A nanobody against a Chloroflexota lipoate–protein ligase

Target sequence, possibly a single domain of the enzyme: MKTATLTRKIPGGKLVRLDLTYSDHIESAKITGDFFLHPEDTLEALVAVIQGTALPINPTALTAKLEQVLADNNAQLIGASPADLVAILQEALT

Starting nanobody (VHH) sequence: QVQLVESGGGLVQPGGSLRLSCAASGIDFRSSSMGWYRQAPGKQRELVARSMSDGINFYADSVKGRFTISRDNDKSTVYLQMNSLKPEDTAVYYCNIRKFYYDTGEEYESWGQGTQVTVSS

Modelled complex:
Amino acid sequence: MKTATLTRKIPGGKLVRLDLTYSDHIESAKITGDFFLHPEDTLEALVAVIQGTALPINPTALTAKLEQVLADNNAQLIGASPADLVAILQEALT
Amino acid sequence: QVQLVESGGGLVQPGGSLRLSCAASGIDFRSSSMGWYRQAPGKQRELVARSMSDGINFYADSVKGRFTISRDNDKSTVYLQMNSLKPEDTAVYYCNIRKFYYDTGEEYESWGQGTQVTVSS
Repeated sequence: MKTATLTRKIPGGKLVRLDLTYSDHIESAKITGDFFLHPEDTLEALVAVIQGTALPINPTALTAKLEQVLADNNAQLIGASPADLVAILQEALT
Repeated sequence: QVQLVESGGGLVQPGGSLRLSCAASGIDFRSSSMGWYRQAPGKQRELVARSMSDGINFYADSVKGRFTISRDNDKSTVYLQMNSLKPEDTAVYYCNIRKFYYDTGEEYESWGQGTQVTVSS
């Protein structure tokens, strides 16, 4: 069981912090930062997709899943994008 | 200690306008995200508008084109200009401040006491 914490400033965007625990998959994930997400409970749905993802991650597939979560919740994410989150996830896991 | 003081609420006829103000103290306003929420009797509090520290604004669909959020960083004040008011806009309006502390991962949030807006037909 490994842990990772990573904070990154998204170019043209906001700060994002990830707190992860992982093994051969992502066991737990916490996403925080000064980005905006509405409806706010969409964050639970994003985290649910990330948790349980097998390593190594497939960035394109995971990005598409997070985009679908936003669409399904009629959600707006401002200051970060699903691709930004996945890029930070990949960096934290390497 | 963070304090948020709302003002500008009142009674107005449909089609009228009001401008809400929220003055913040005890926190770094420039780096904070400011929001306006409202709660009508028997309903859940809902986000009306939010001004991000970088100048990006969000509006709920129900108020787009009628309401404008703005901020004056020198006065540590956020505004909500409400035009073309409707009876369904009647609610207590609350100022909200959020700040993220990236070193600790802590998120601070505080609320004002609220200001009543009543749109009577």

The site on the target consisted mostly of strands and adjoining loops. It offered nonpolar side chains (L15, F35, F36 and I78), positive charges (K14, R17 and K30) and negative charges (D19, D34 and the helical E40). Residues are numbered sequentially along each chain, without an antibody numbering scheme. All structures and effects on binding described here were computed, and none was measured.

At the start, the binder's framework residue L47 lay against target F36 and H38, while binder Y37 formed a hydrogen bond to target E40. CDR2 covered the target's K14, F35, F36, H38, Q76 and I78. In CDR3, R98 formed a salt bridge with target E40, F100 rested on target R17 and the T32–D34 stretch, and Y102 and D103 made backbone hydrogen bonds with target R17.

The first candidate carried F100→W in CDR3, and predicted affinity rose. The phenylalanine had lain over target R17, T32, G33 and D34. Tryptophan kept that footprint, reached L15 and added a hydrogen bond to T32, although binder M52 lost touch with target F35. A broader ring with a hydrogen-bond donor probably suited this partly polar patch, where glycine leaves room close to the backbone. This candidate became the working design.

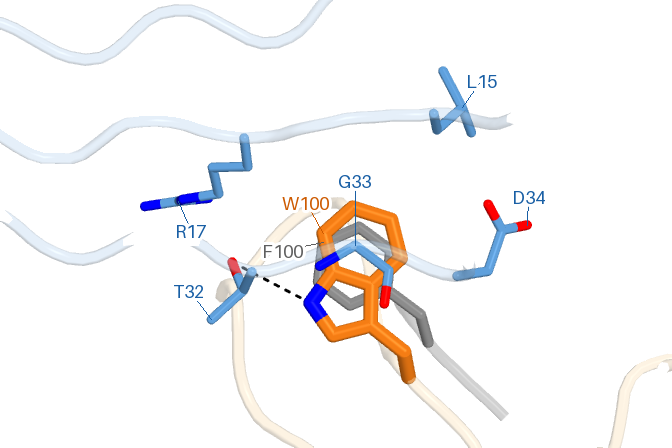
F100→W beside target L15, R17, T32, G33 and D34, with the old side chain in gray, the new one in orange and target residues in blue. Only one of the repeated predictions is pictured each time, with dashes for its possible hydrogen bonds; the text goes by what most predictions agree on, which may be fewer bonds.

F58→Y in CDR2 was predicted to destabilize the complex. F58 had touched target F36, H38 and Q76. Tyrosine gained a hydrogen bond to Q76 and contact with I78 but gave up H38. The new bond may not have repaid the cost of taking a hydroxyl out of water, and F58 stayed.

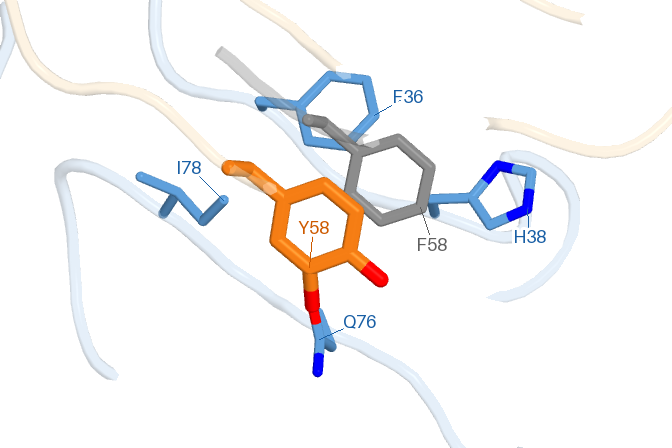
F58→Y with target F36, H38, Q76 and I78.

G105→D in CDR3 left predicted affinity about the same. Glycine had only grazed the target, whereas aspartate formed salt bridges with target R17 and K30 and a hydrogen bond to T32. It also sat near the like-charged target D19, and binder Y102 and D103 lost their backbone hydrogen bonds to R17. These effects may have cancelled, and the swap was not adopted here.

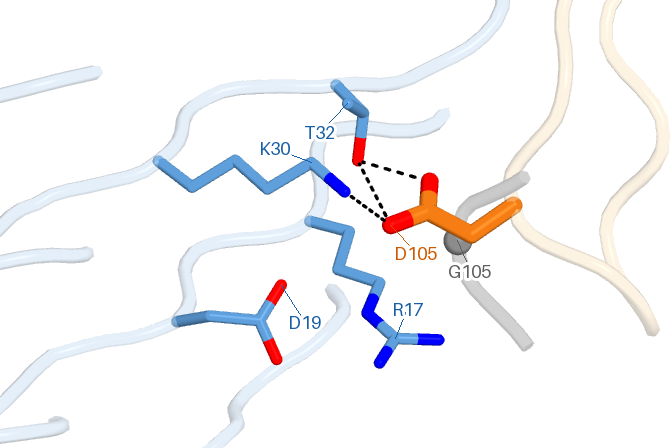
G105→D with target R17, D19, K30 and T32.

The CDR2 pair S53→P and F58→K brought a large predicted loss. S53 had been at the edge of contact with target K14, and F58 had lain against F36, H38 and Q76. The candidate could not be placed reliably on the target, so its contacts were unknown. Proline could have strained the loop, or lysine could have been a poor substitute for the ring. Both were dropped.

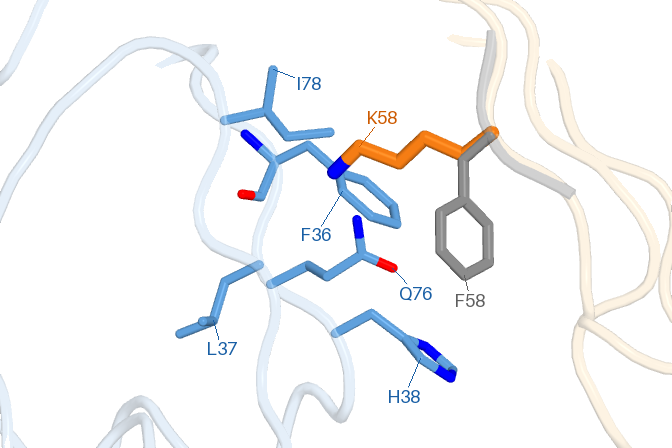
F58→K, laid onto the earlier design's pose, with target F36, L37, H38, Q76 and I78.

With M52→W in CDR2, the nanobody was expected to be a much weaker binder. Methionine had rested on target F36, and no dependable binding geometry emerged for tryptophan. A bulky, rigid ring may not have fitted where a flexible chain did, and M52 was retained.

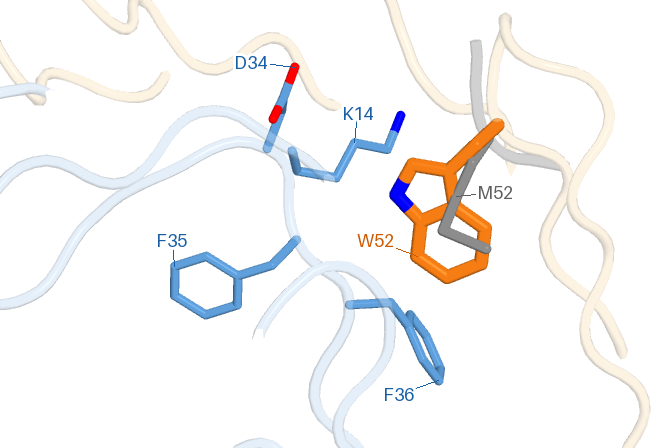
M52→W, laid onto the earlier design's pose, with target K14, D34, F35 and F36.

Combining G105→D with E109→K in CDR3 was predicted to stabilize the complex. D105 again engaged target R17, K30 and T32, this time without the loss of the backbone hydrogen bonds. E109 had made no lasting contact, but K109 formed a salt bridge with target E40, which binder R98 relinquished. Binder F58 also traded target F36 and H38 for I78. Since G105→D alone had been neutral, the gain pointed to the charge reversal near E40, at least with D105 present. Both swaps entered the working design.

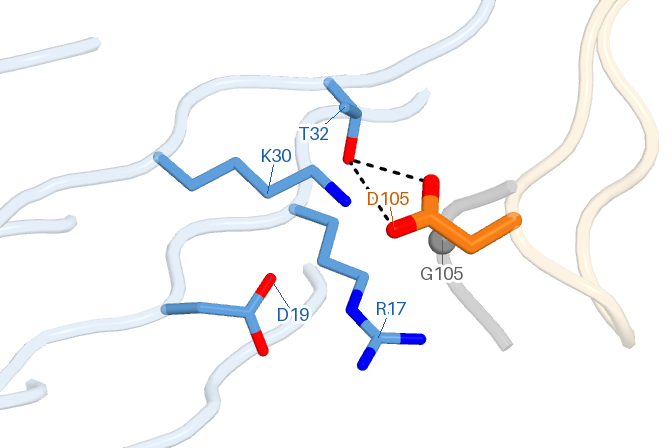
G105→D, from the paired candidate, with target R17, D19, K30 and T32.

I56→T in CDR2 was computed to be strongly unfavorable. Isoleucine had only brushed target G12 and I78, and the threonine candidate had no trustworthy placement. So little contact did not explain so large an effect, although I56 may have helped to shape the loop. It was kept.

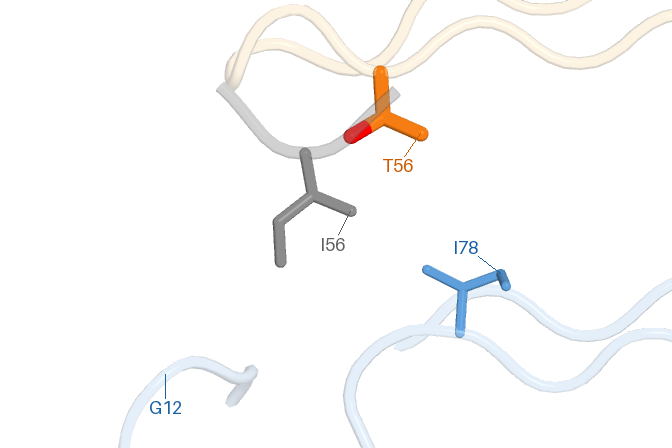
I56→T with target G12 and I78.

S53→D in CDR2 gave a predicted gain. Serine had formed a hydrogen bond to target K14, and aspartate replaced it with a salt bridge. The short acidic side chain apparently added charge attraction at a distance that already suited the lysine. The working design took up D53.

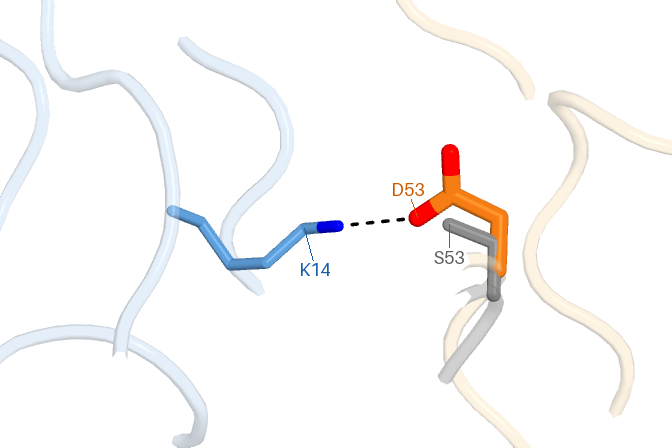
S53→D with target K14.

Predicted affinity fell sharply with K109→H in CDR3. Lysine had lain against target E40 and paired with its charge, while the histidine candidate could not be positioned with confidence. Histidine is shorter and mostly uncharged at neutral pH, so it probably could not sustain that pairing. K109 remained.

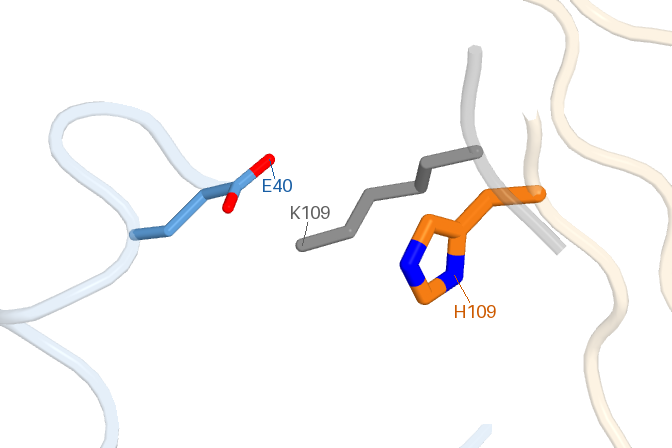
K109→H with target E40.

D54→L in CDR2 together with K109→I in CDR3 was predicted to destabilize the complex greatly. Leucine still touched target K14 but lacked the salt bridge of D54, and isoleucine had no lasting contact where K109 had paired with target E40. The binder shifted on the target, and its R98 returned to E40. The loss of charge pairing was a likely cause, though the share of each swap was unknown. Neither was kept.

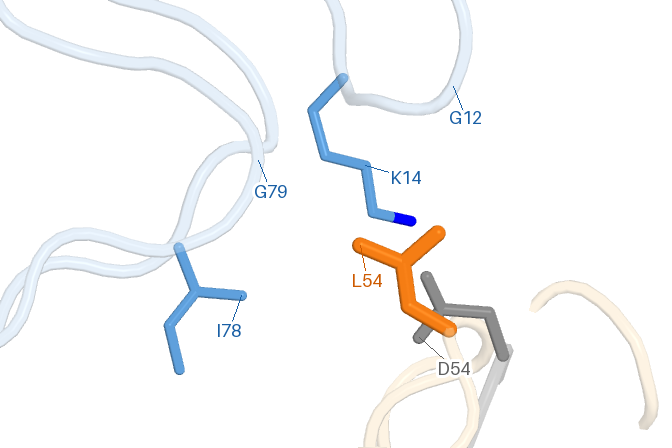
D54→L, with the old binder laid onto the new pose, beside target G12, K14, I78 and G79.

For W100→D in CDR3, the predicted loss was large. Tryptophan had covered target L15, R17 and T32–D34, and no credible complex was modelled with aspartate. The swap removed a broad ring and would have put a negative charge near target D34, which the nearby R17 seemingly could not make up for. W100 stayed.

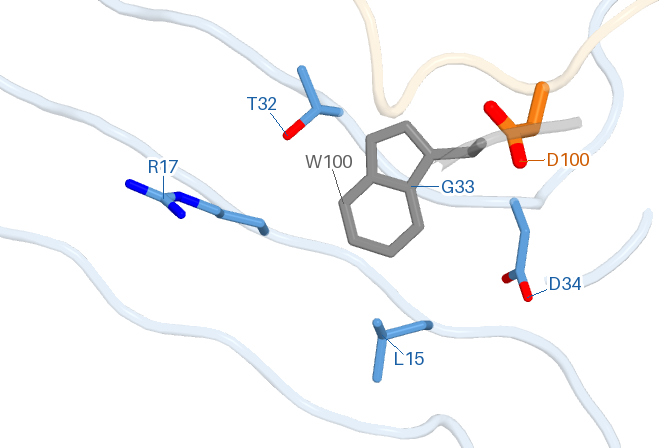
W100→D with target L15, R17, T32, G33 and D34.

Y102→F in CDR3 was computed to be highly unfavorable. At this stage the tyrosine rested on target T7, and phenylalanine did the same. Elsewhere, binder M52 lost contact with target K14 and I78. The local contacts did not reveal why removing the hydroxyl mattered, and the tyrosine was retained.

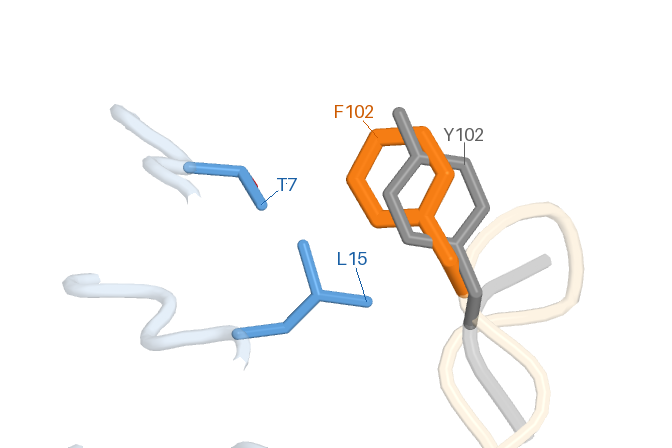
Y102→F with target T7 and L15.

A candidate with D53→E in CDR2 and D105→K in CDR3 was expected to be a far weaker binder. Glutamate preserved the salt bridge to target K14, but its longer chain came near the like-charged D34. K105 gave up the aspartate's bonds to target R17, K30 and T32 and set a positive charge beside R17. Binder W100 also lost contact with target L15 and R17. Repulsion at either position could have contributed, and both swaps were discarded.

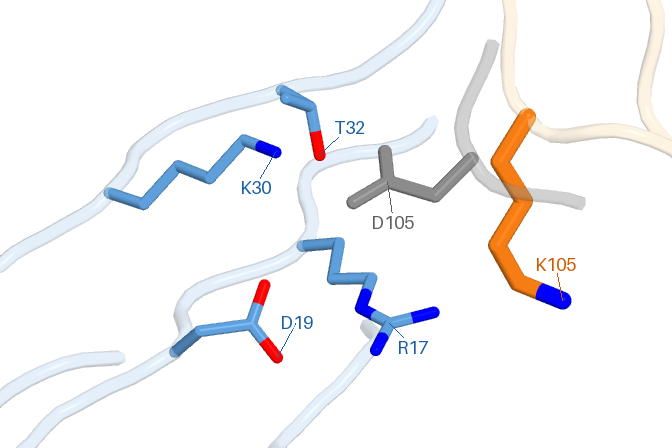
D105→K with target R17, D19, K30 and T32.

D53→Y in CDR2 made predicted affinity fall steeply. Aspartate had paired with target K14, whereas the tyrosine candidate had no reliable placement. Because uncharged serine had been tolerated here, the bulk of the ring probably mattered in addition to the lost charge. D53 was kept.

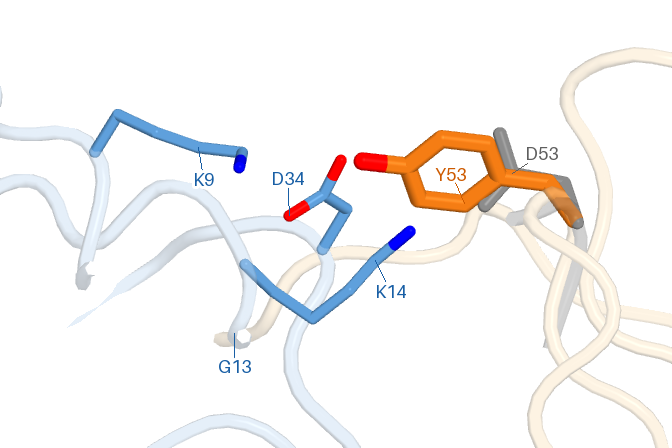
D53→Y, laid onto the earlier design's pose, with target K9, G13, K14 and D34.

The CDR2 swaps M52→S and F58→L produced a large predicted loss. In the working design, M52 touched target K14, F35, F36 and I78, and F58 touched Q76 and I78. The candidate's position on the target was uncertain. Shrinking both side chains plausibly left this largely nonpolar patch poorly covered, but their effects could not be separated. Neither was carried forward.

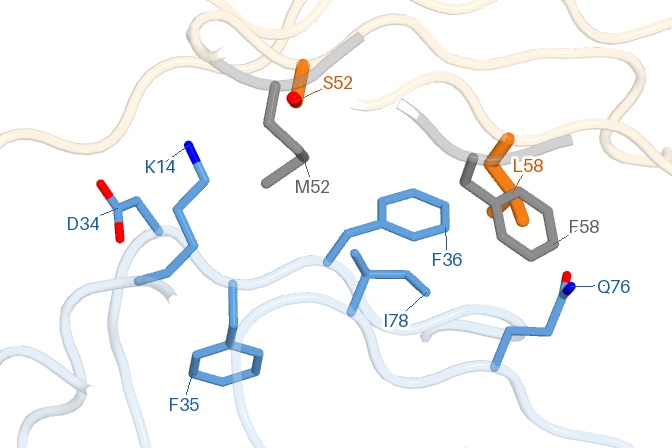
M52→S and F58→L with target K14, D34, F35, F36, Q76 and I78.

F58→Y in CDR2 with D105→E in CDR3 was computed to be very unfavorable. F58 had lain on target Q76 and I78, and D105 had bonded to R17, K30 and T32. No convincing arrangement was found for the candidate. Tyrosine alone had already brought a predicted loss in an earlier background, so the longer acid could not be singled out. The working design was unchanged.

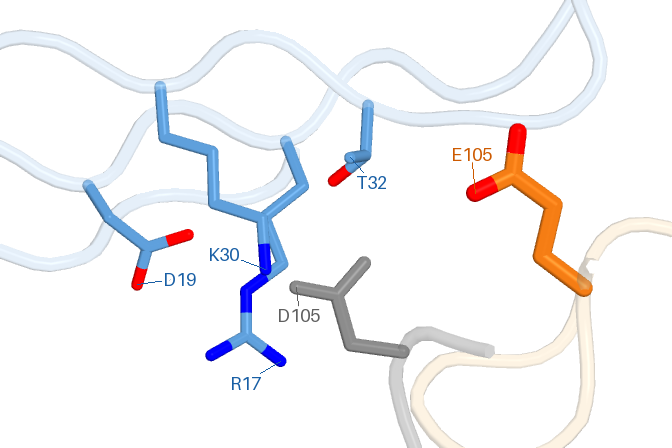
D105→E, laid onto the earlier design's pose, with target R17, D19, K30 and T32.

The best design overall carried S53→D, F100→W, G105→D and E109→K. It was expected to be a much stronger binder than the starting nanobody, with moderate confidence in the modelled interface.

Final nanobody sequence: QVQLVESGGGLVQPGGSLRLSCAASGIDFRSSSMGWYRQAPGKQRELVARSMDDGINFYADSVKGRFTISRDNDKSTVYLQMNSLKPEDTAVYYCNIRKWYYDTDEEYKSWGQGTQVTVSS

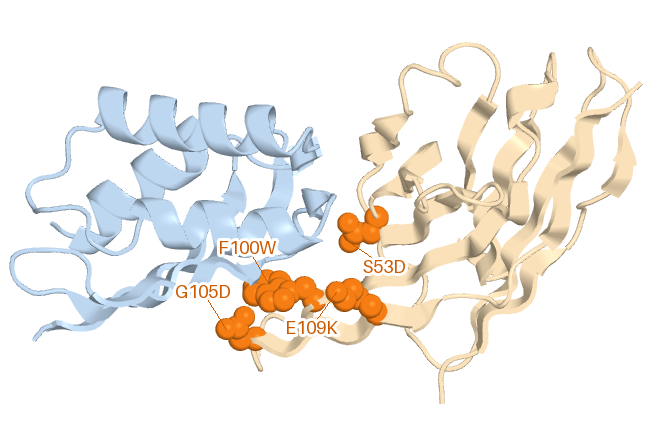
The whole final complex, with the target in pale blue, the binder in pale orange and the side chains that differ from the start as orange spheres.

The predictions favored a binder that covered the target's exposed patches and matched the charges around them. Binder position 100 did best with tryptophan over target L15, R17 and T32–D34. Flexible M52 and aromatic F58 covered the region around target F35, F36, Q76 and I78, beside the framework contacts of Y37 and L47 with H38. The preferred charges were short acids at binder positions 53 and 54, facing target K14, and lysine at 109, facing target E40. Aspartate at 105 complemented target R17 and K30, but was part of a predicted gain only alongside K109.

The predictions argued against large rings at binder positions 52 and 53, an acid at 100, an added hydroxyl at 58 and histidine at 109. They also favored keeping I56 and Y102, despite their modest contacts. Less certainly, because the evidence came from paired swaps, they disfavored a positive charge at 105, longer acids at 53 or 105, smaller side chains at 52 and 58, and nonpolar replacements for the charges at 54 and 109.